The starting design is a three-helix minibinder, modelled against a methyltransferase family protein.

Target: MTPERPGPDEPGDHYFTAEPASADERRTLSVELAGAPREVEVAPGVFSPGRIDAGTSVLLRQVEPPESAGTFLDLGCGWGPISLSLALAQPQAVVWGVDVNQRALDLLRRNAVRLGCDGVRAVTADEVPADVVFDEIWSNPPIRVGKAVLHELLRTWLPRLAPGGRAYLVVQKNLGADSLQSWIGRELPGLTAARLASSKGFRVLRVSREEPGG

Starting design: SRRRITPEQRRRIRELMREAERILRKGNLTREDEERLFEILMEILKIMGYSLPYIFQVIFYFDRMLQ

Predicted starting complex, target first:
């Protein structure tokens, strides 16, 4: 059963009905992904359709690419800058790109084909099987939502890290980055959090899940 | 999944929507206002039976629209 849409005055009512972009709406954009210029498709109606946004750029520049193939998650994938970077770095990986915006998911699928990234799965969150665990989780999470909402988001996803897995989160420094780092280590069993980098008003947090047997 | 919204839940949704409308009408939103709007959105979607993972995707979407 498909849930009923929110009422007309709900934020994003028109965004839930977004369809994949038509050919005349799509345009190509040259961006640096995984150390080289890549041609991608973008369109109106997705986040940051003219460039890689500032927070995601900091995340991609400051974090070393995955060292080995595995199962990776991109939360809020948009047209795919994180998902594509991960898949280009590790062509044998499975990369789950998660979004609600069907226009964005279609763009990610098109860009994965264009760049030869066969392991990318562009899906809604409910399409990720419940038993999948992640070796790495990458995200530019919401910045305006307050700590209660952000904590619930992280309680939903961070426990799905595999043992020895890592998450990389980019957050604005002045929106509680230190408090978030402390909260993760205090409240989420088996997880620690560290500052990996600070750049251009952003902080990158690395979350690590303990390995079994020490 | 089956959607079951009671009359009490409908009243709660209407209350939350009225609060959101009041906040939006005042303009020049503070950070506290934005946080409250997201809490309202999450509560409404929970009442309507959406899963938490889906709700967070919606929250991602609107947060990015405000940037």
């Amino acid at each position: 059963m498909t849930p009923e849409r929110p009422g007309p005055d709900e934020p994003g009512d028109h965004y839930f009905t977004a369809e994949p972009a038509s050919a005349d709406e799509r345009r190509t954009l040259s961006v640096e992904l995984a150390g080289a210029p890549r041609e991608v498709e973008v369109a109106p109606g997705v986040f940051s359709p003219g460039r890689i946004d500032a927070g995601t750029s900091v995340l991609l520049r400051q974090v070393e690419p995955p060292e080995s193939a595995g199962t990776f998650l991109d939360l809020g994938c948009g047209w795919g800058p994180i998902s594509l970077s991960l898949a280009l770095a590790q062509p044998q990986a499975v990369v789950w790109g998660v979004d609600v915006n069907q226009r964005a998911l279609d763009l990610l699928r098109r860009n994965a084909v264009r760049l030869g990234c066969d392991g990318v799965r562009a899906v809604t969150a409910d399409e990720v099987p419940a038993d999948v665990v992640f070796d790495e989780i990458w995200s530019n999470p919401p910045i305006r939502v307050g700590k209660a909402v952000l904590h619930e988001l992280l309680r939903t996803w961070l426990p799905r890290l595999a043992p020895g897995g890592r998450a990389y989160l980019v957050v604005q420094k002045n929106l509680g980055a230190d408090s978030l780092q402390s909260w993760i280590g205090r409240e989420l069993p088996g997880l620690t959090a560290a500052r990996l980098a600070s750049s251009k008003g952003f902080r990158v947090l690395r979350v690590s899940r303990e390995e079994p047997g020490g | 999944s089956r959607r079951r919204i009671t009359p009490e839940q409908r009243r709660r949704i209407r209350e939350l929507m009225r609060e959101a409308e009041r906040i939006l009408r005042k303009g020049n939103l503070t950070r506290e206002d934005e946080e409250r709007l997201f809490e309202i959105l999450m509560e409404i979607l929970k009442i309507m039976g959406y899963s938490l993972p889906y709700i967070f995707q919606v929250i991602f979407y609107f947060d990015r629209m405000l940037q």

The binder's third helix makes most of the contacts. Its Phe60 sits among target Leu75, Gly76, Pro141, Pro142 and Leu153, while its Asp63 and Arg64 hydrogen-bond to the backbone of target loops. The second helix lies along the target from Arg144 to Glu152. All structures and outcomes here are computed, and none is confirmed by experiment. Mutations are always in the binder.

## Design 1

Q: What happens if Met65 and Gln67 both become Leu?

A: Predicted binding is greatly reduced. Position 65 has no steady contact either way. Leu67 keeps target Phe47 but trades Ile143 for Arg144, and the binder shifts. Losing a polar group at this chain end may matter, but the two mutations cannot be separated.

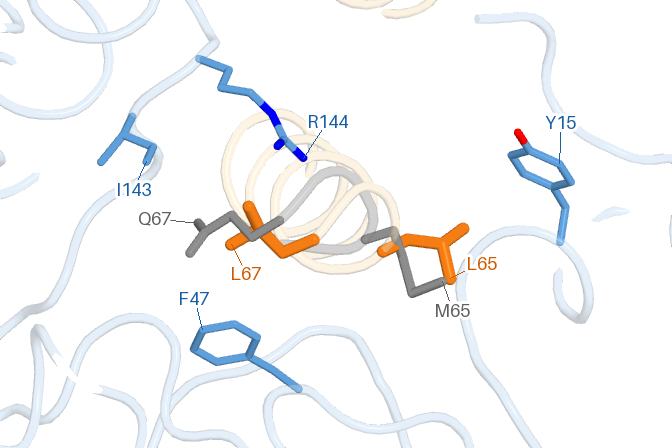
Gln67 to Leu and Met65 to Leu near target Phe47, Ile143 and Arg144, with old side chains gray, new ones orange and target residues blue. Each close-up shows one of several predicted models, with close polar atoms joined by dashes; the text goes by what most predictions agree on, which may be fewer bonds.

## Design 2

Q: How do Ile13 to Leu and Phe56 to Leu fare?

A: They are predicted to be advantageous, and both carry forward. Position 13 stays off the interface. Leu56 keeps target Glu152 and Leu153 but releases Thr156. The binder's Phe60 gains target Asn140 and its Asp63 gains Val145, although its Lys46 loses a salt bridge to Glu152. The smaller side chain may let the helix settle better.

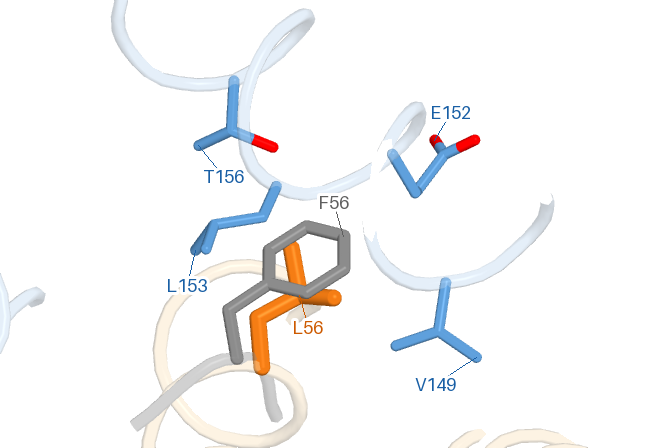
Phe56 to Leu beside target Glu152, Leu153 and Thr156.

## Design 3

Q: What about Arg14 to Glu, Glu34 to Arg, Glu39 to Ile and Met42 to Arg?

A: The modelled interface improves, making this the best design so far. Arg42 leaves target Val149 to form a salt bridge with Glu152, a plausible source of the gain. Yet Arg34 replaces a salt bridge to target Arg144 with a close like charge, so not every mutation need be helping. Ile39 only grazes target Val149, and position 14 makes no steady contact.

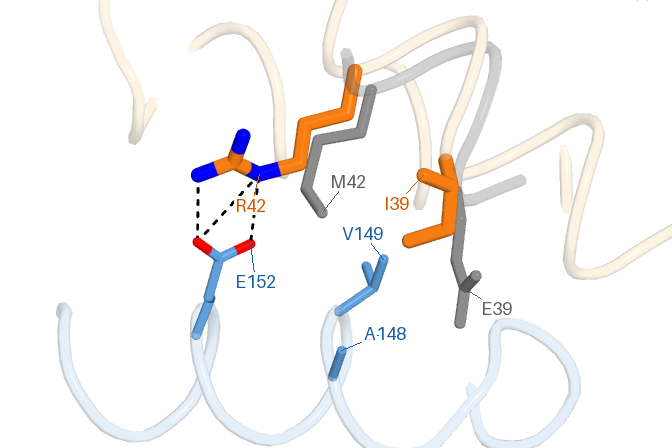
Met42 to Arg and Glu39 to Ile near target Ala148, Val149 and Glu152.

## Design 4

Q: What follows from Tyr50 to Phe, Ile59 to Phe, Arg64 to Tyr and Met65 to Ile?

A: The set is expected to hurt badly. Tyr64 still meets target Phe47 but loses arginine's hydrogen bonds to the Gly76 and Asn140 backbone. Ile65 gives up target Gly45, Val46 and Phe47, which Met65 had come to touch. Phe59 retains target Val145 and Val149, position 50 lacks steady contacts, and the binder moves.

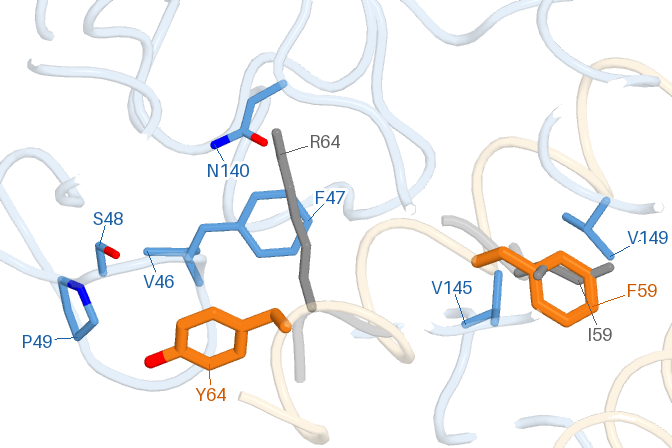
Arg64 to Tyr and Ile59 to Phe with target Phe47, Asn140, Val145 and Val149.

## Design 5

Q: What do Arg42 to Leu and Gln57 to Ser do?

A: Predicted binding is essentially unchanged, and neither is kept. Leu42 cannot form the salt bridge to target Glu152, and Ser57 keeps Val100 but loses Val98. In return, the binder's Leu52 gains target Glu152 and its Leu56 gains Thr156. The salt bridge thus appears dispensable here, perhaps because new packing offsets it.

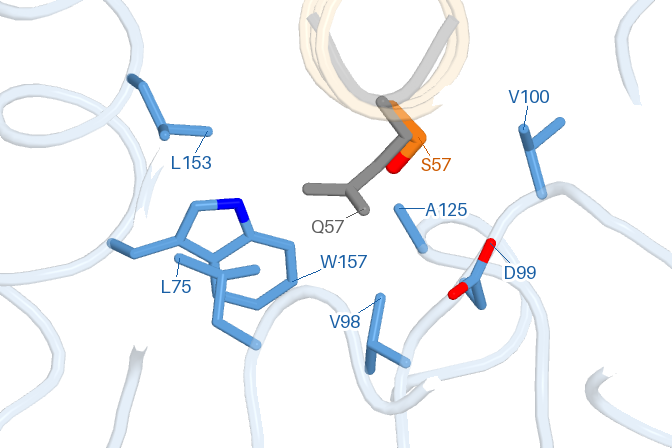
Gln57 to Ser near target Val98, Asp99 and Val100.

## Design 6

Q: How about Arg42 to Gln, Leu56 to Met, Gln57 to Glu and Phe60 to Asn?

A: These are predicted to be severely damaging. The binder can no longer be placed reliably, so its new contacts are unknown. Phe60 had filled a largely nonpolar pocket, which small, polar Asn should suit poorly. The other mutations also disturb contacts, with target Glu152, Leu153, Val98 and Val100, and may share the blame.

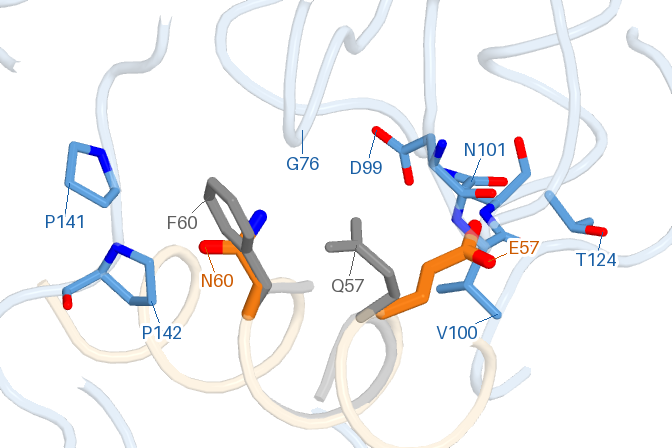
Gln57 to Glu and Phe60 to Asn, laid onto the earlier pose, near target Val100, Pro141 and Pro142.

## Design 7

Q: What if Pro53 becomes Ile and Met65 becomes Asn?

A: The modelled interface deteriorates sharply, leaving no dependable pose. Pro53 had rested on target Thr156, and Met65 on Gly45, Val46 and Phe47. Proline often suits the start of a helix, and Asn is shorter and more polar than Met, so either mutation could be responsible.

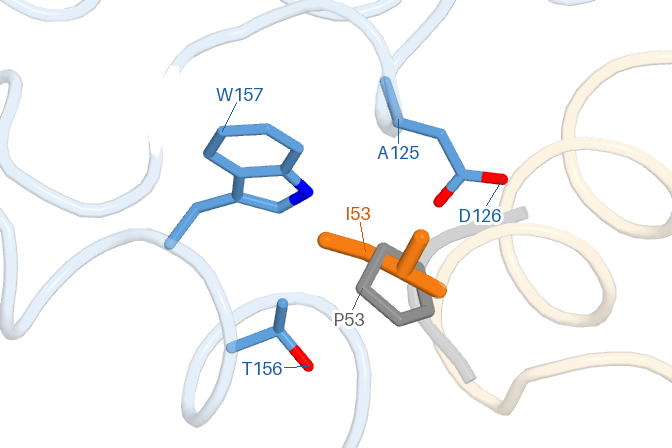
Pro53 to Ile near target Asp126, Thr156 and Trp157.

## Design 8

Q: What comes of Leu52 to Phe, Tyr61 to Ser, Leu66 to Phe and Gln67 to Met?

A: Predicted binding falls steeply, and the binder's position becomes uncertain. Tyr61 had lain against target Tyr15, Val100 and Asn101, a span Ser is unlikely to cover. The other three positions had little or no contact, making the lost ring the leading suspect.

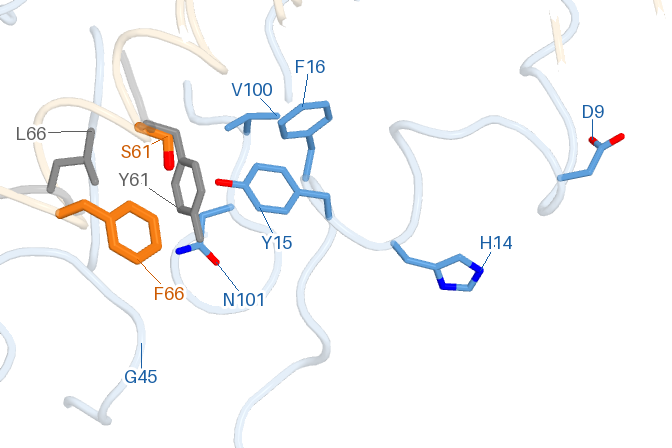
Tyr61 to Ser and Leu66 to Phe with target Tyr15, Phe16, Val100 and Asn101.

## Design 9

Q: How does the target take Leu56 to Phe and Phe60 to Trp?

A: The pair is expected to hurt greatly. Phe56 adds target Val149, and Trp60 keeps the pocket contacts except Asn140. However, the binder shifts, and its Arg64 loses the hydrogen bond to target Asn140 while pairing with Asp99. The larger rings probably crowd the site.

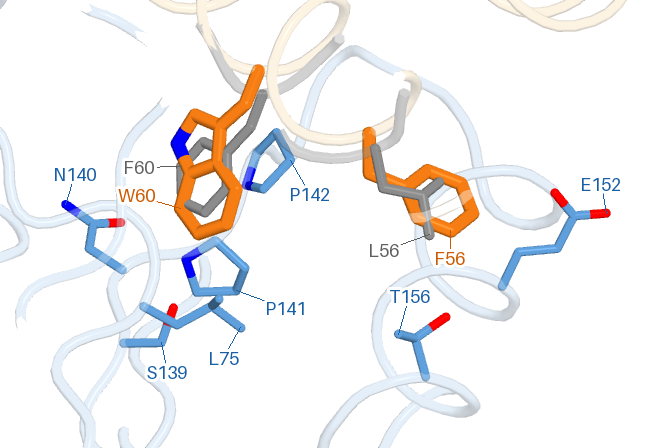
Phe60 to Trp and Leu56 to Phe with target Leu75, Asn140, Pro142 and Glu152.

## Design 10

Q: What happens with Tyr54 to Phe and Gln57 to Ser?

A: Predicted binding is improved, and this becomes the best design so far. Both positions still touch target Val100, though Ser57 releases Val98. The binder's Leu52 gains target Glu152, its Tyr61 gains Thr17, and its Arg34 is no longer close to the like charge of Arg144. Trimming both side chains may ease the fit around Val100. Ser57 brought no net gain alongside Leu42, so its own share is unclear.

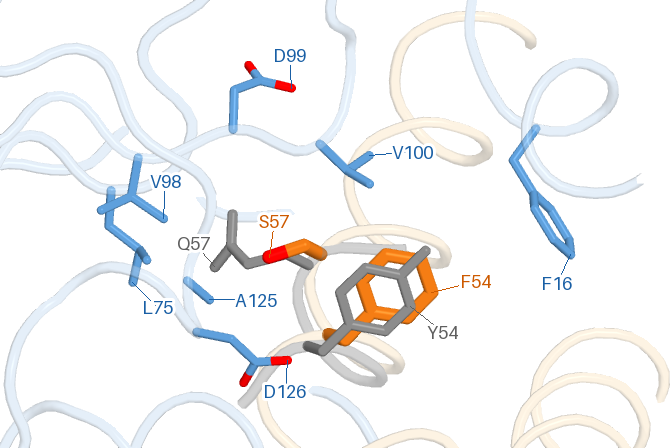
Gln57 to Ser and Tyr54 to Phe around target Val98, Val100 and Asp126.

## Design 11

Q: What about Ile39 to Glu, Arg42 to Met, Tyr50 to Phe and Ile59 to Val?

A: They are predicted to be damaging. Met42 trades the salt bridge with target Glu152 for contact with Val149. Val59 still meets target Val145 and Val149, with less bulk, while positions 39 and 50 remain marginal. Since design 5 tolerates losing that bridge, looser packing at 59 may contribute.

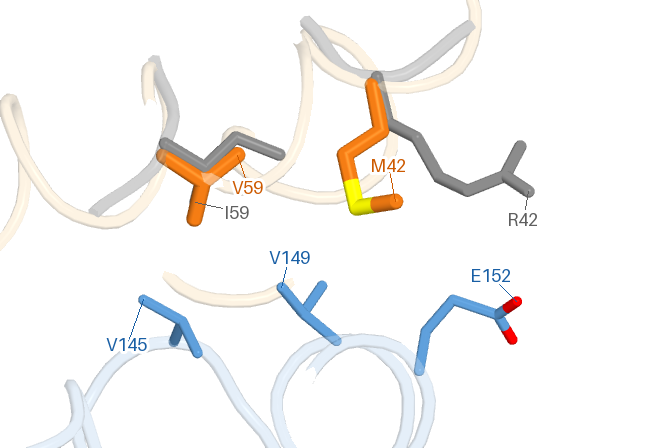
Ile59 to Val and Arg42 to Met with target Val145, Val149 and Glu152.

## Design 12

Q: How do Arg3 to Met, Arg4 to Lys, Phe54 to Asn and Met65 to Ile fare?

A: The modelled interface deteriorates. Asn54 hydrogen-bonds to target Asp126 but abandons Val100, as does the binder's Ser57. Ile65 moves from target Gly45 and Val46 to Tyr15, and positions 3 and 4 stay clear of the target. The new hydrogen bonds apparently do not repay the lost packing.

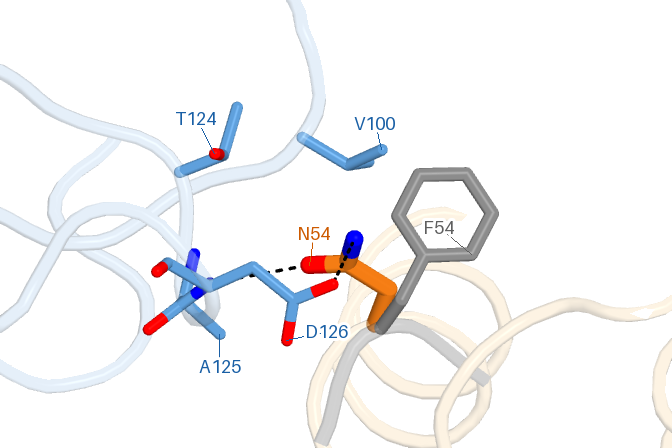
Phe54 to Asn near target Val100 and Asp126.

## Design 13

Q: What if Lys26 becomes Asn and Ile59 becomes Phe?

A: Predicted binding is much reduced. Position 26 has no steady contact. Phe59 keeps target Val145 and Val149, but the binder's Ser57 and Tyr61 both lose Val100. The ring may push the helix out of place.

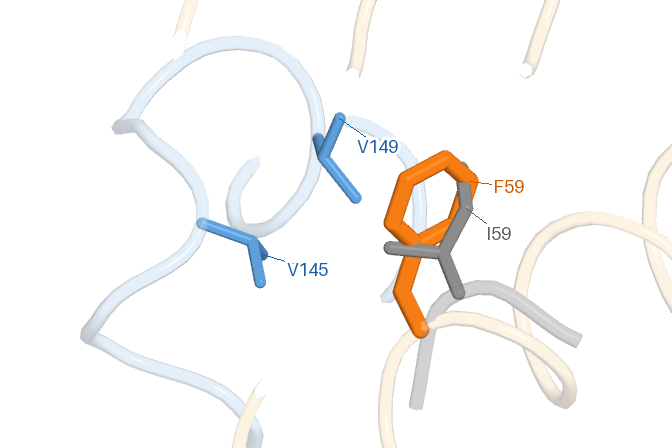
Ile59 to Phe beside target Val145 and Val149.

## Design 14

Q: And Ile59 to Phe paired with Glu19 to Ile?

A: This too is predicted to be strongly damaging. Position 19 is off the interface, and Phe59 meets the same target valines. The binder shifts, its Ser57 leaving target Val100 and its Tyr61 leaving Thr17. Similar losses with different partner mutations point to Phe59 as too bulky.

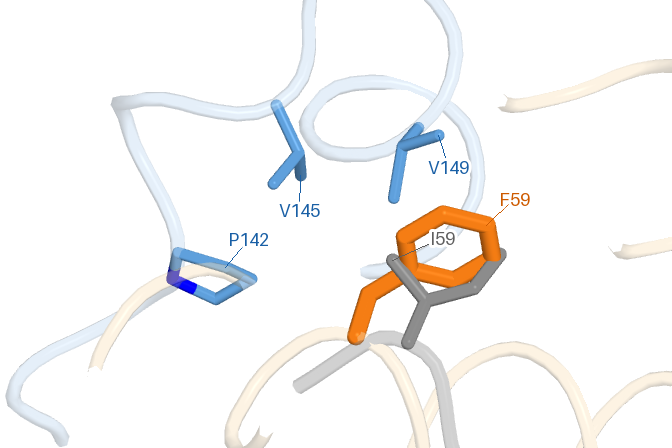
Ile59 to Phe with target Pro142, Val145 and Val149.

## Design 15

Q: What follows from Ile5 to Met, Val58 to His, Ile59 to Leu and Phe60 to Tyr?

A: They are expected to hurt severely, and no reliable pose emerges. Ile5 had no steady contact, but Val58 had touched target Phe16, and Ile59 the two valines. Tyr60 would bring a hydroxyl into the largely nonpolar pocket. Any of these three interface mutations could spoil the fit.

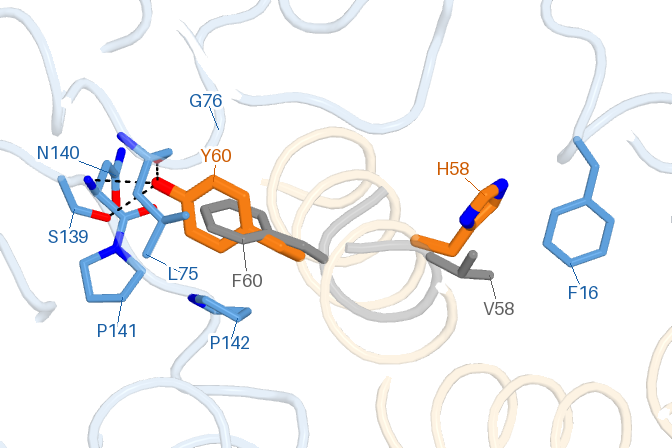
Phe60 to Tyr and Val58 to His with target Phe16, Leu75 and Pro142.

## Design 16

Q: What do Arg3 to Lys, Met48 to Leu, Arg64 to Glu and Met65 to Pro do?

A: Predicted binding drops drastically, with the binder's placement unresolved. Positions 3 and 48 had no steady contacts. Glu cannot donate the hydrogen bonds Arg64 made to the backbone of target Gly76 and Asn140. Pro65 replaces a contact with target Gly45 and Val46 and may break the helix.

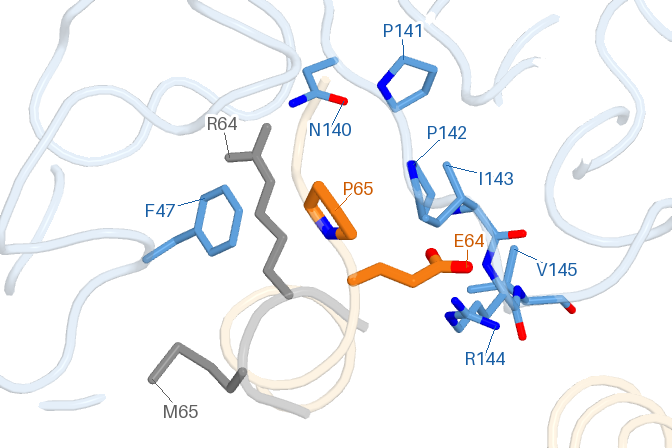
Arg64 to Glu and Met65 to Pro, laid onto the earlier pose, near target Phe47, Asn140 and Arg144.

## What the target wants

The overall best is design 10, which combines its mutations with those of designs 2 and 3. Its interface is confidently modelled, and its predicted binding is far better than at the start.

Final design: SRRRITPEQRRRLEELMREAERILRKGNLTREDRERLFIILREILKIMGYSLPFILSVIFYFDRMLQ

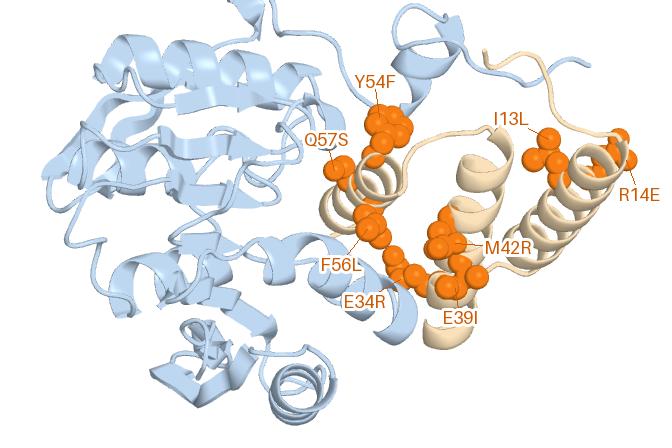
The final complex, with the target pale blue, the binder pale orange and side chains that differ from the start as orange spheres.

The predictions favor a closely fitted third helix, though mutations always came in groups and individual roles are inferred. They favor Phe60 in the pocket by target Leu75 and Pro142, Ile59 against Val145 and Val149, and Leu56 by Leu153. Around target Val100, they favor aromatic Phe54 and Tyr61 with a small Ser57.

The binder's Arg64 and its never-mutated Asp63 supply hydrogen bonds to the target backbone. Its Pro53 rests on target Thr156 and its flexible Met65 on Gly45 and Val46. Arg42 complements target Glu152, but seems replaceable.

The predictions argue against larger rings at 59 or 60, polar replacements for the rings at 54, 60 and 61, and giving up Arg64 or Met65.